Scientist: The target is a cytosolic protein from Fimbriimonas ginsengisoli, possibly just one domain of it, and the binder is an antibody Fv.

Target sequence: MSISENVLWTLIRKEALGFGFKRQVPVGNYWLDFYCPEAKLCIEVDGEQHLLRADRDVRRDQALLEMGIKTIRVPSLDLFERTSAKVSAHLESITRECEQRSRRLRHEKRFGGER

Starting binder: VH: QVQLQESGPGLVKPSQTLSLTCTVSAYSISGGDQWNWIRQHPGKGLEWIGYIFAGGYINYNPSLKSRVTISRDTSKNQFSLKLSSVTAADTAVYYCARLKGFRLLQSWGQGTTLTVSS VL: DIQMTQSPSSLSASVGDRVTITCRASQNIGSALAWYQQKPGKVPKPLIYSASSLQSGVPSRFSGSGSGTDFTLTISSLQPEDVATYFCHQTYSTPRTFGAGTKLELK

Backbone model:
């Protein structure tokens, strides 16, 4: 687990965003850095090597989406900028996504039925 | 219940540095919530000054960034505001407030009035 | 910076009236909007978060709606204790910005 992943974990652990996250979650052939079951939301911390693997990451994200899991990607370099708006912008985006998706999923379960 | 209380001087001379402290009880400031400073000028709306949150991440209103410092003392469960080179335009009620889950200023201090007077 | 425009700036209504206050963002902010009530000499009190979610302990006559750029706070049946100034607040990005407020008075 990388230094930048540990930094993000300290910001989201213990339901800091109002939602529970798990670390290093296996789904199919993929390992998810962070996963919120309530929102079916994956968070990935991308190092600079992400640019070298862009096609593979797009395919991974689409495969997870077909399983109902959305991915938000956070550049690792952003996590080292202590006095910028970048980290807070990522956390704001993650929170909004969790809120929107958990409401939708809860509504579908209550009114759409599983049958 | 989370409680916030501002403390500091009520009167500051022009060109001096305002220093305010917010003491938080019943909840740790080391969590993921944002600990904000917000001010309300006489007869006007609210202005966000900045916040600090977990990991020591700080964000300032660009309009005040050159004069403002926000810091925390986690051992005392306190966070603080310093605003340098004050003028009459800085006269306001200053609030500390907790932004819960990046969505709501759920808990506010009682506010402390700062008057800048020559 | 995201500007928040509230209207009306002031409003008079009678007990039992349906009251509507609007807030417009200068850009799309999704649902990242909160509403607060401030009575004279008091601190702001949270009412609504995420555009439409009612804060615990807030009377059900308060409701919020809207997304994107246009948002509405509604009081379905005005009560005397609802006399206050109401502010919207965008939680989309920094710098955090507030509407200028709507002062609500009884006729």
């Amino acid at each position: 687990m990388s230094i930048s992943e540990n930094v993000l974990w300290t910001l989201i652990r213990k339901e800091a965003l109002g939602f529970g996250f798990k670390r290093q979650v296996p789904v199919g052939n993929y390992w998810l850095d962070f996963y919120c079951p309530e929102a079916k939301l994956c968070i990935e911390v991308d190092g600079e090597q992400h640019l070298l693997r862009a096609d593979r990451d797009v395919r991974r994200d689409q495969a997870l989406l077909e399983m109902g899991i959305k991915t938000i990607r956070v550049p690792s370099l952003d996590l080292f900028e202590r006095t910028s708006a970048k980290v807070s912008a990522h956390l704001e985006s993650i929170t909004r996504e969790c809120e929107q998706r958990s409401r939708r999923l809860r509504h579908e379960k209550r009114f759409g039925g599983e049958r | 219940q989370v409680q916030l209380q501002e403390s500091g001087p009520g009167l500051v001379k022009p060109s001096q540095t305002l220093s305010l402290t917010c003491t938080v009880s019943a909840y740790s400031i080391s969590g993921g919530d944002q600990w904000n400073w917000i001010r309300q000028h006489p007869g006007k709306g609210l202005e966000w000054i900045g916040y600090i949150f977990a990991g020591g991440y700080i964000n300032y209103n660009p309009s005040l960034k050159s004069r403002v410092t926000i810091s925390r003392d986690t051992s005392k469960n306190q966070f603080s505001l310093k605003l340098s080179s004050v003028t009459a335009a800085d006269t306001a009620v200053y609030y500390c407030a907790r932004l819960k889950g990046f969505r709501l200023l759920q808990s506010w201090g009682q506010g402390t009035t700062l008057t800048v007077s020559s | 910076d995201i500007q928040m425009t509230q209207s009306p700036s002031s409003l008079s209504a009678s007990v039992g009236d349906r009251v509507t206050i609007t807030c417009r963002a200068s850009q799309n902010i999704g649902s990242a909007l909160a509403w607060y009530q401030q009575k004279p000499g008091k601190v702001p009190k949270p009412l609504i978060y995420s555009a439409s979610s009612l804060q615990s302990g807030v009377p059900s006559r308060f409701s919020g709606s809207g997304s994107g750029t246009d948002f509405t706070l509604t009081i379905s049946s005005l009560q005397p204790e609802d006399v206050a100034t109401y502010f919207c607040h965008q939680t989309y990005s920094t710098p955090r910005t507030f509407g200028a407020g709507t002062k609500l008075e009884l006729k």

What is the site like?

Colleague: It spans helices and adjoining loops, with hydrophobic residues such as L11, V87 and L91 and charged ones such as E92 and E99. Numbering runs sequentially along each chain, not by an antibody scheme. All structures and binding effects here are predictions, not experimental findings.

Scientist: Heavy Y57, in CDR-H2, rests against target L11, R82 and V87 and hydrogen-bonds to the L79 backbone. Does Y to W at position 57 improve or worsen binding?

Colleague: It is predicted to worsen it. Tryptophan adds contacts with target V7, F80 and E81, and heavy F102 reaches target T95, but the hydrogen bond goes. Extra surface apparently cannot replace it.

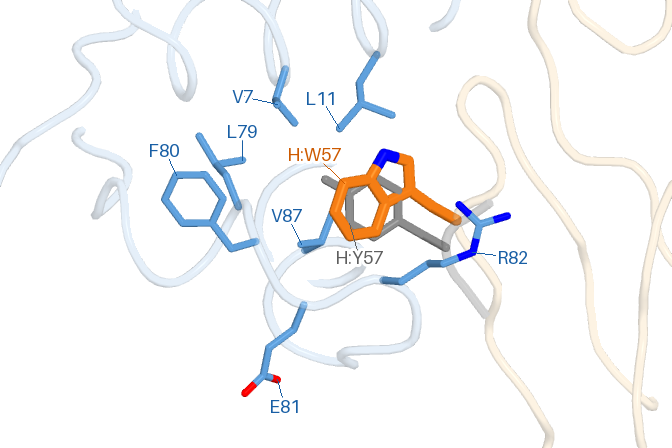
Heavy Y to W at 57 near target V7, L79 and R82, with the old side chain gray, the new orange and target residues blue. Only one of the repeated predictions is pictured each time, with dashes for its possible hydrogen bonds; the text goes by what most predictions agree on, which may be fewer bonds.

Scientist: With Y to G at that position, does the binder become less sticky?

Colleague: Yes, less sticky in the prediction, with no reliable pose. Glycine offers neither ring nor hydroxyl.

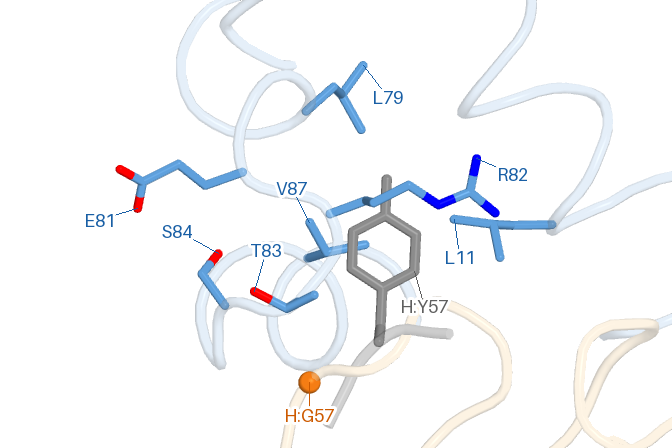
Heavy Y to G at 57, with target L11, L79 and V87.

Scientist: Heavy R103, in CDR-H3, lies against target T95 and forms a salt bridge with E99. Is R to K worth pursuing?

Colleague: No, it is expected to bind worse. Lysine keeps the salt bridge but loses T95, suggesting that arginine's reach and flat tip matter alongside its charge.

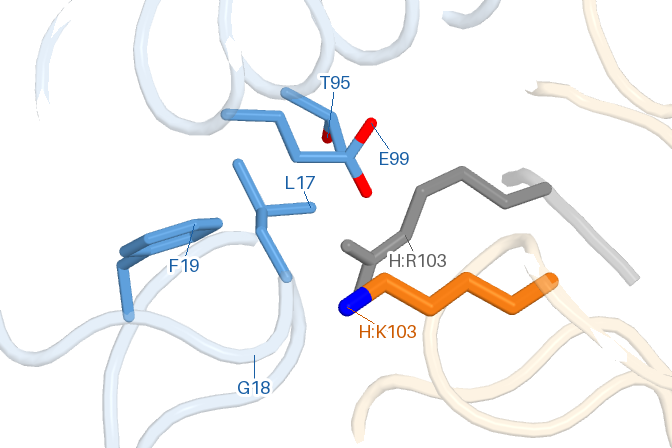
Heavy R to K at 103, with target T95 and E99.

Scientist: Would R to S there compromise the hold?

Colleague: Yes, the predicted hold is far weaker, and no convincing pose emerges. Serine lacks both length and charge.

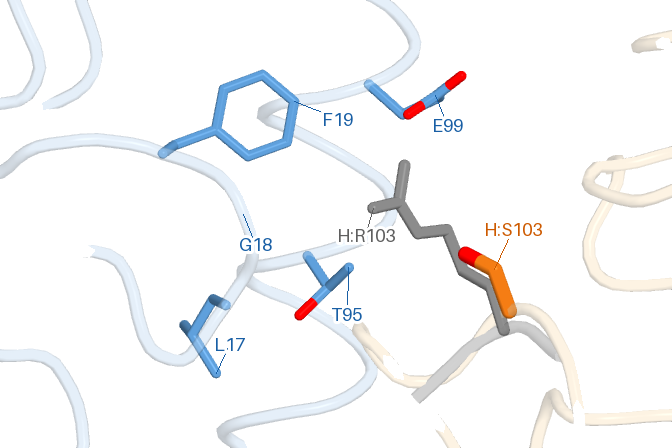
Heavy R to S at 103, overlaid on the incumbent's pose near target T95 and E99.

Scientist: Back at heavy Y57, with its packing and its bond to target L79, does Y to R help or hurt?

Colleague: It hurts predicted binding greatly and leaves the pose uncertain. A flexible cation probably suits this partly hydrophobic patch poorly, especially beside target R82.

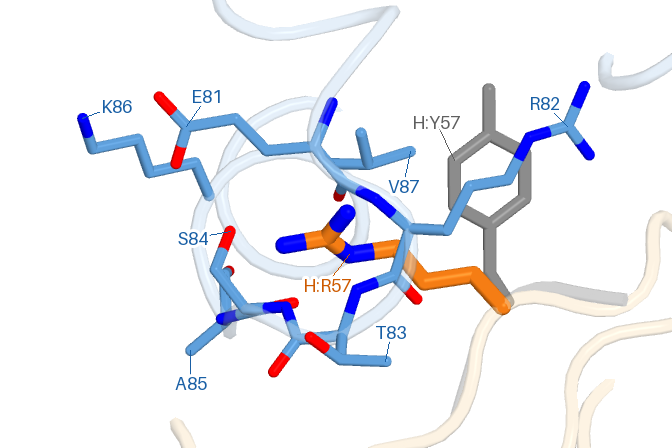
Heavy Y to R at 57, overlaid on the incumbent's pose near target R82 and V87.

Scientist: Light Y92, in CDR-L3, leans on target R96 and hydrogen-bonds to it through its own backbone. Does Y to D make the binder less sticky?

Colleague: Yes, much less in the model, with no dependable pose. Aspartate could pair with arginine in principle, but the ring's packing seems more valuable.

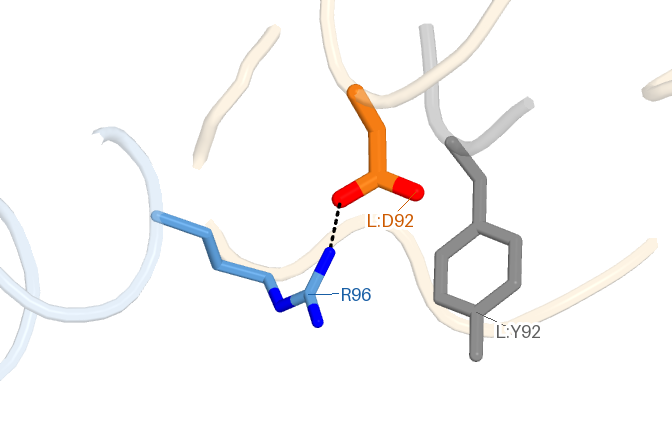
Light Y to D at 92, with target R96.

Scientist: Neighboring light T91 has no steady target contact. Is T to R worth pursuing?

Colleague: No, it is computed to bind worse, despite a new salt bridge to target E99. The contacts don't explain the loss.

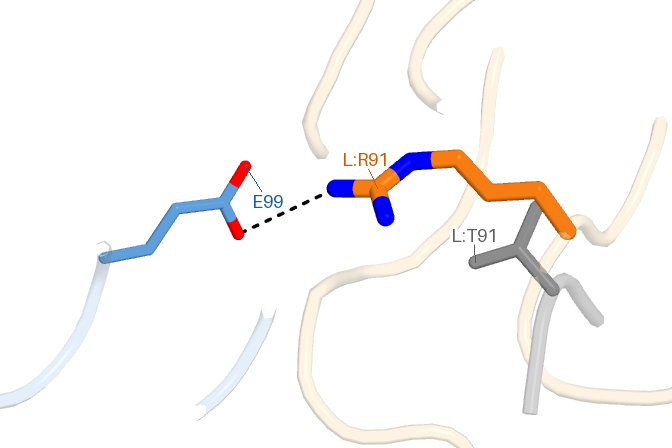
Light T to R at 91, with target E99.

Scientist: Would Y to F at heavy position 57, removing the hydroxyl that bonds to target L79, compromise the hold?

Colleague: Yes, the predicted hold weakens. The ring still meets target L11, R82 and V87, and heavy F102 gains target T95, so the missing hydrogen bond is the likely cost.

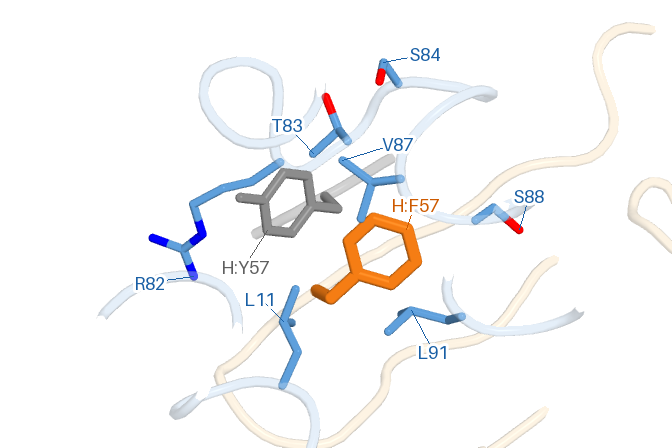
Heavy Y to F at 57, with target L11, R82 and V87.

Scientist: Heavy G101, in CDR-H3, only grazes target A16, L17 and T95. Does G to F improve or worsen binding?

Colleague: It improves predicted binding and becomes the incumbent. The ring settles against the target loop at A16, L17 and G18, probably covering surface that glycine leaves open. Heavy Y51 also gains a hydrogen bond to target E92.

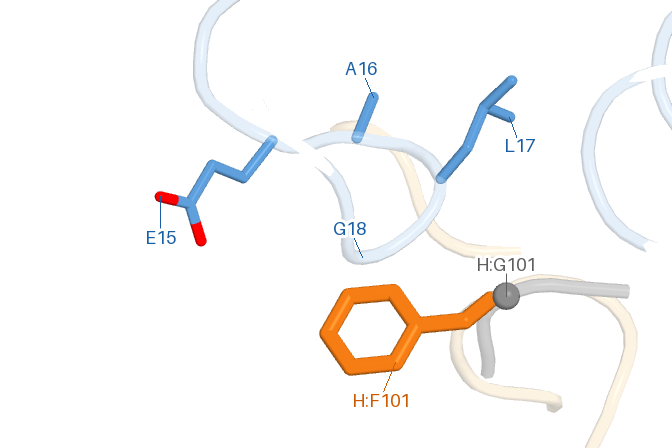
Heavy G to F at 101, with target A16, L17 and G18.

Scientist: In this incumbent, heavy Y57 contacts target L11, E81, R82 and V87 and still bonds to L79. Is Y to L less sticky?

Colleague: Yes, far less by prediction. Leucine keeps only R82 and V87, while heavy Y51 loses target S88 and E92, and heavy F53 loses V87. Hydrophobicity alone seems insufficient.

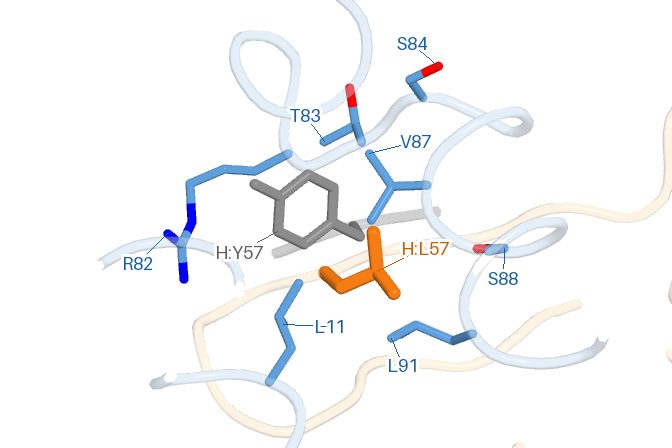
Heavy Y to L at 57, with target L11, R82 and V87.

Scientist: Heavy G55, in CDR-H2, makes a backbone hydrogen bond to target R82. Is G to N worth pursuing?

Colleague: Yes, it is predicted to bind far better, and the new incumbent carries both heavy N55 and F101. Asparagine drops that bond and merely brushes target V7, T10 and L11. Around it, heavy Y57 gains target V7, heavy Y60 meets T83, and heavy Y51 trades its S88 packing and E92 bond for a hydrogen bond to S88, though heavy F53 loses V87. The benefit may come from the loop reseating.

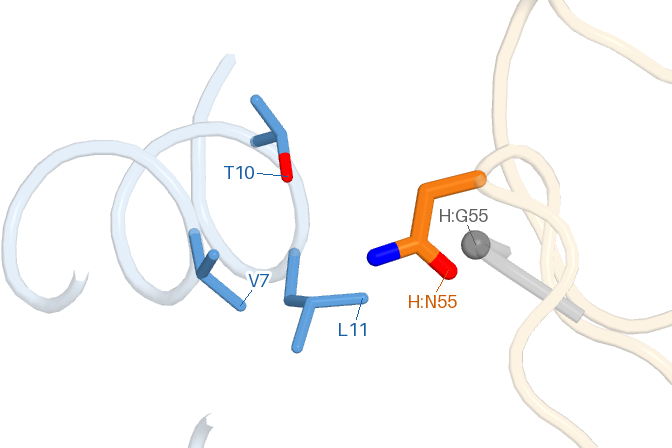
Heavy G to N at 55, with target V7, T10 and L11.

Scientist: Light R96, in CDR-L3, forms a salt bridge with target E92. Would R to N compromise the hold?

Colleague: Yes, severely in the prediction, leaving no trustworthy pose. Short, neutral asparagine presumably cannot replace that charge pairing.

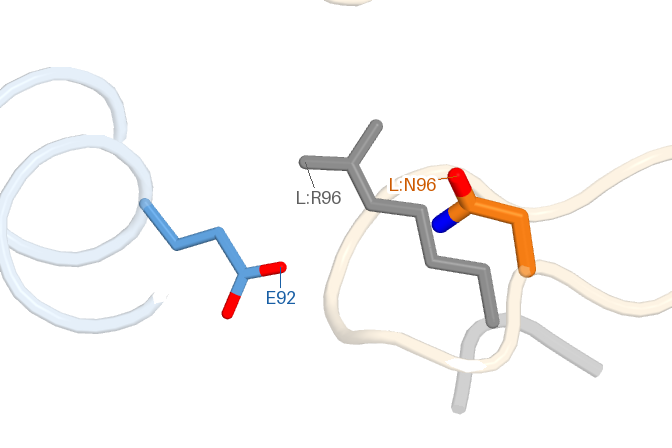
Light R to N at 96, with target E92.

Scientist: Heavy Y57 now nestles against target V7, L79, R82 and V87, keeping its L79 bond. In this setting, does Y to R improve or worsen binding?

Colleague: Modelled binding is again far worse, with the pose unresolved. The patch still appears ill suited to arginine.

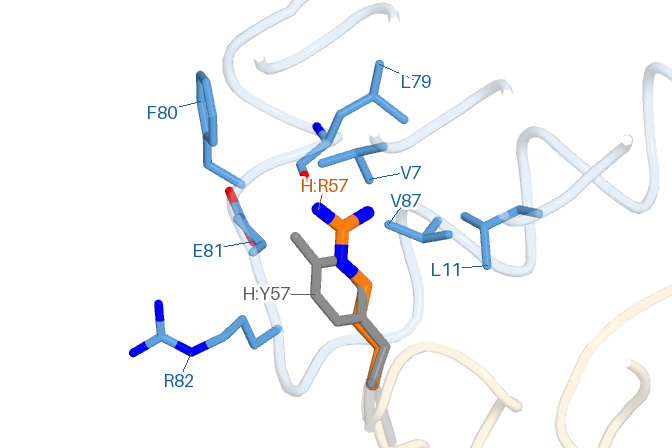
Heavy Y to R at 57, overlaid on the incumbent's pose near target V7, L79 and R82.

Scientist: Light S93, in CDR-L3, just skims target E92. With S to R, is the binder less sticky?

Colleague: No, it is predicted to be about equally sticky, so the incumbent stays. Arginine also only skims E92, forming no salt bridge. Heavy N55 gains a hydrogen bond to target T10, without evident benefit.

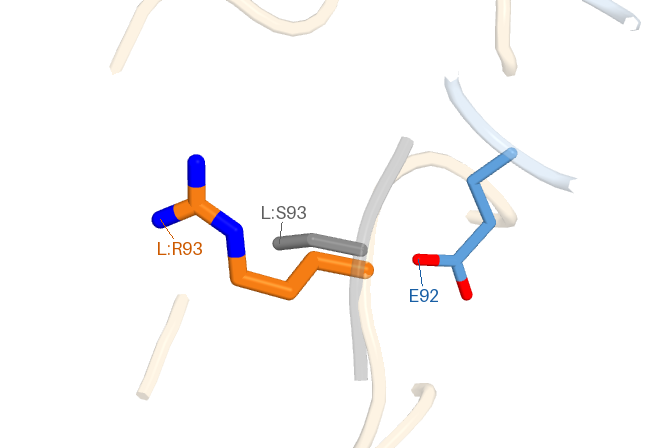
Light S to R at 93, with target E92.

Scientist: Is S to F at the same position worth pursuing?

Colleague: No, it is expected to bind far worse. The ring finds no steady contact and the pose shifts. Heavy Y51 loses its bond to target S88, heavy F53 swaps L11 for S88, and heavy Y57 swaps V7 for S84 and A85. Since arginine is tolerated, size alone is an unlikely cause; the rigid ring may fit poorly.

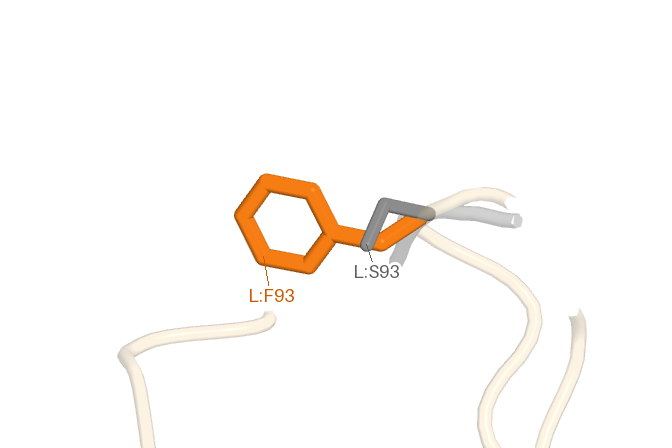
Light S to F at 93, with the old binder overlaid on the new pose and no target residue close enough to draw.

Scientist: Light T94 hydrogen-bonds to target E92 through its backbone. Would T to V compromise the hold?

Colleague: Yes, the computed hold is far weaker. Valine hardly reaches E92, heavy Y57 loses target V7 and R82, and heavy I58 loses its backbone bond to R82. New contacts from heavy Y57 to S84 and heavy F101 to L17 don't compensate. Valine has a similar shape, so threonine's hydroxyl may help position the loop.

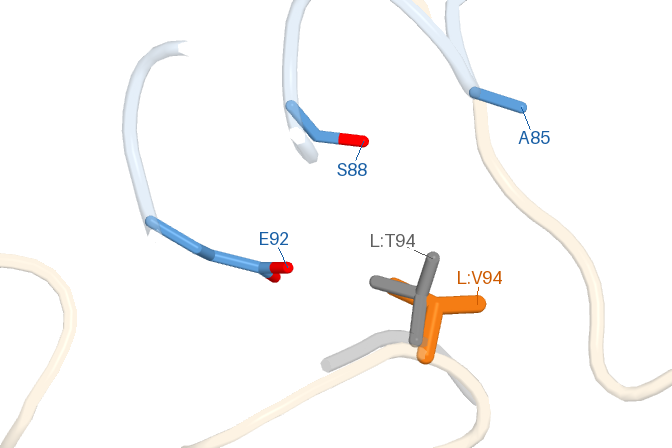
Light T to V at 94, with target A85, S88 and E92.

Scientist: Does Y to K at heavy position 57, replacing the tyrosine against target V7, L79, R82 and V87, improve or worsen binding?

Colleague: It greatly worsens predicted binding, and no credible pose appears. Like arginine, lysine probably brings unwelcome charge where an aromatic ring fits.

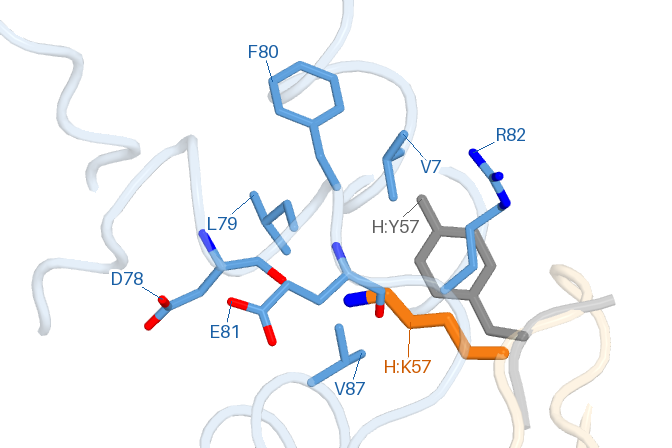
Heavy Y to K at 57, overlaid on the incumbent's pose near target V7, L79 and R82.

Scientist: Which candidate is best overall?

Colleague: The one with G to N at heavy position 55 and G to F at heavy position 101. It is predicted to bind far better than the start, with a confidently modelled interface.

Final binder: VH: QVQLQESGPGLVKPSQTLSLTCTVSAYSISGGDQWNWIRQHPGKGLEWIGYIFANGYINYNPSLKSRVTISRDTSKNQFSLKLSSVTAADTAVYYCARLKFFRLLQSWGQGTTLTVSS VL: DIQMTQSPSSLSASVGDRVTITCRASQNIGSALAWYQQKPGKVPKPLIYSASSLQSGVPSRFSGSGSGTDFTLTISSLQPEDVATYFCHQTYSTPRTFGAGTKLELK

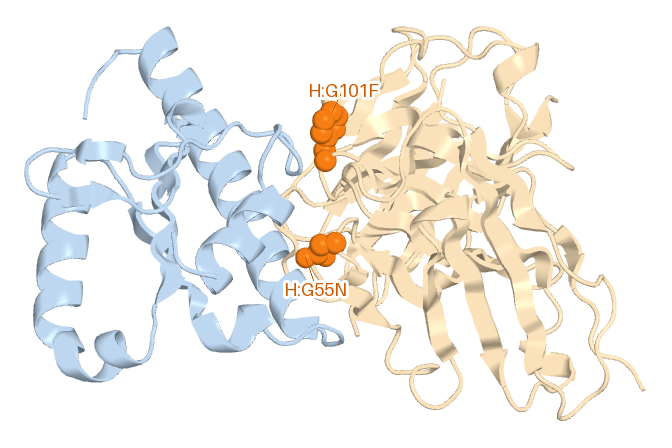
The final complex, with the target pale blue, the binder pale orange and the changed side chains as orange spheres.

Scientist: What does this target want from a binder?

Colleague: The predictions favor tyrosine at heavy 57, supplying both a ring and a hydroxyl for the target L79 backbone. They favor arginines at heavy 103 and light 96 facing target E99 and E92, tyrosine at light 92 against target R96, and threonine at light 94. Phenylalanine at heavy 101 suits the target loop around G18, and asparagine at heavy 55 seems to help its neighbors engage. Heavy F53 and F102 pack against target L91, though no change tests them.

The predictions discourage replacing heavy Y57, especially with leucine or a cation, shortening those arginines, or putting aspartate at light 92, phenylalanine at light 93 or valine at light 94. Adding arginine at light 91 or 93 brings no predicted gain, even when a salt bridge forms.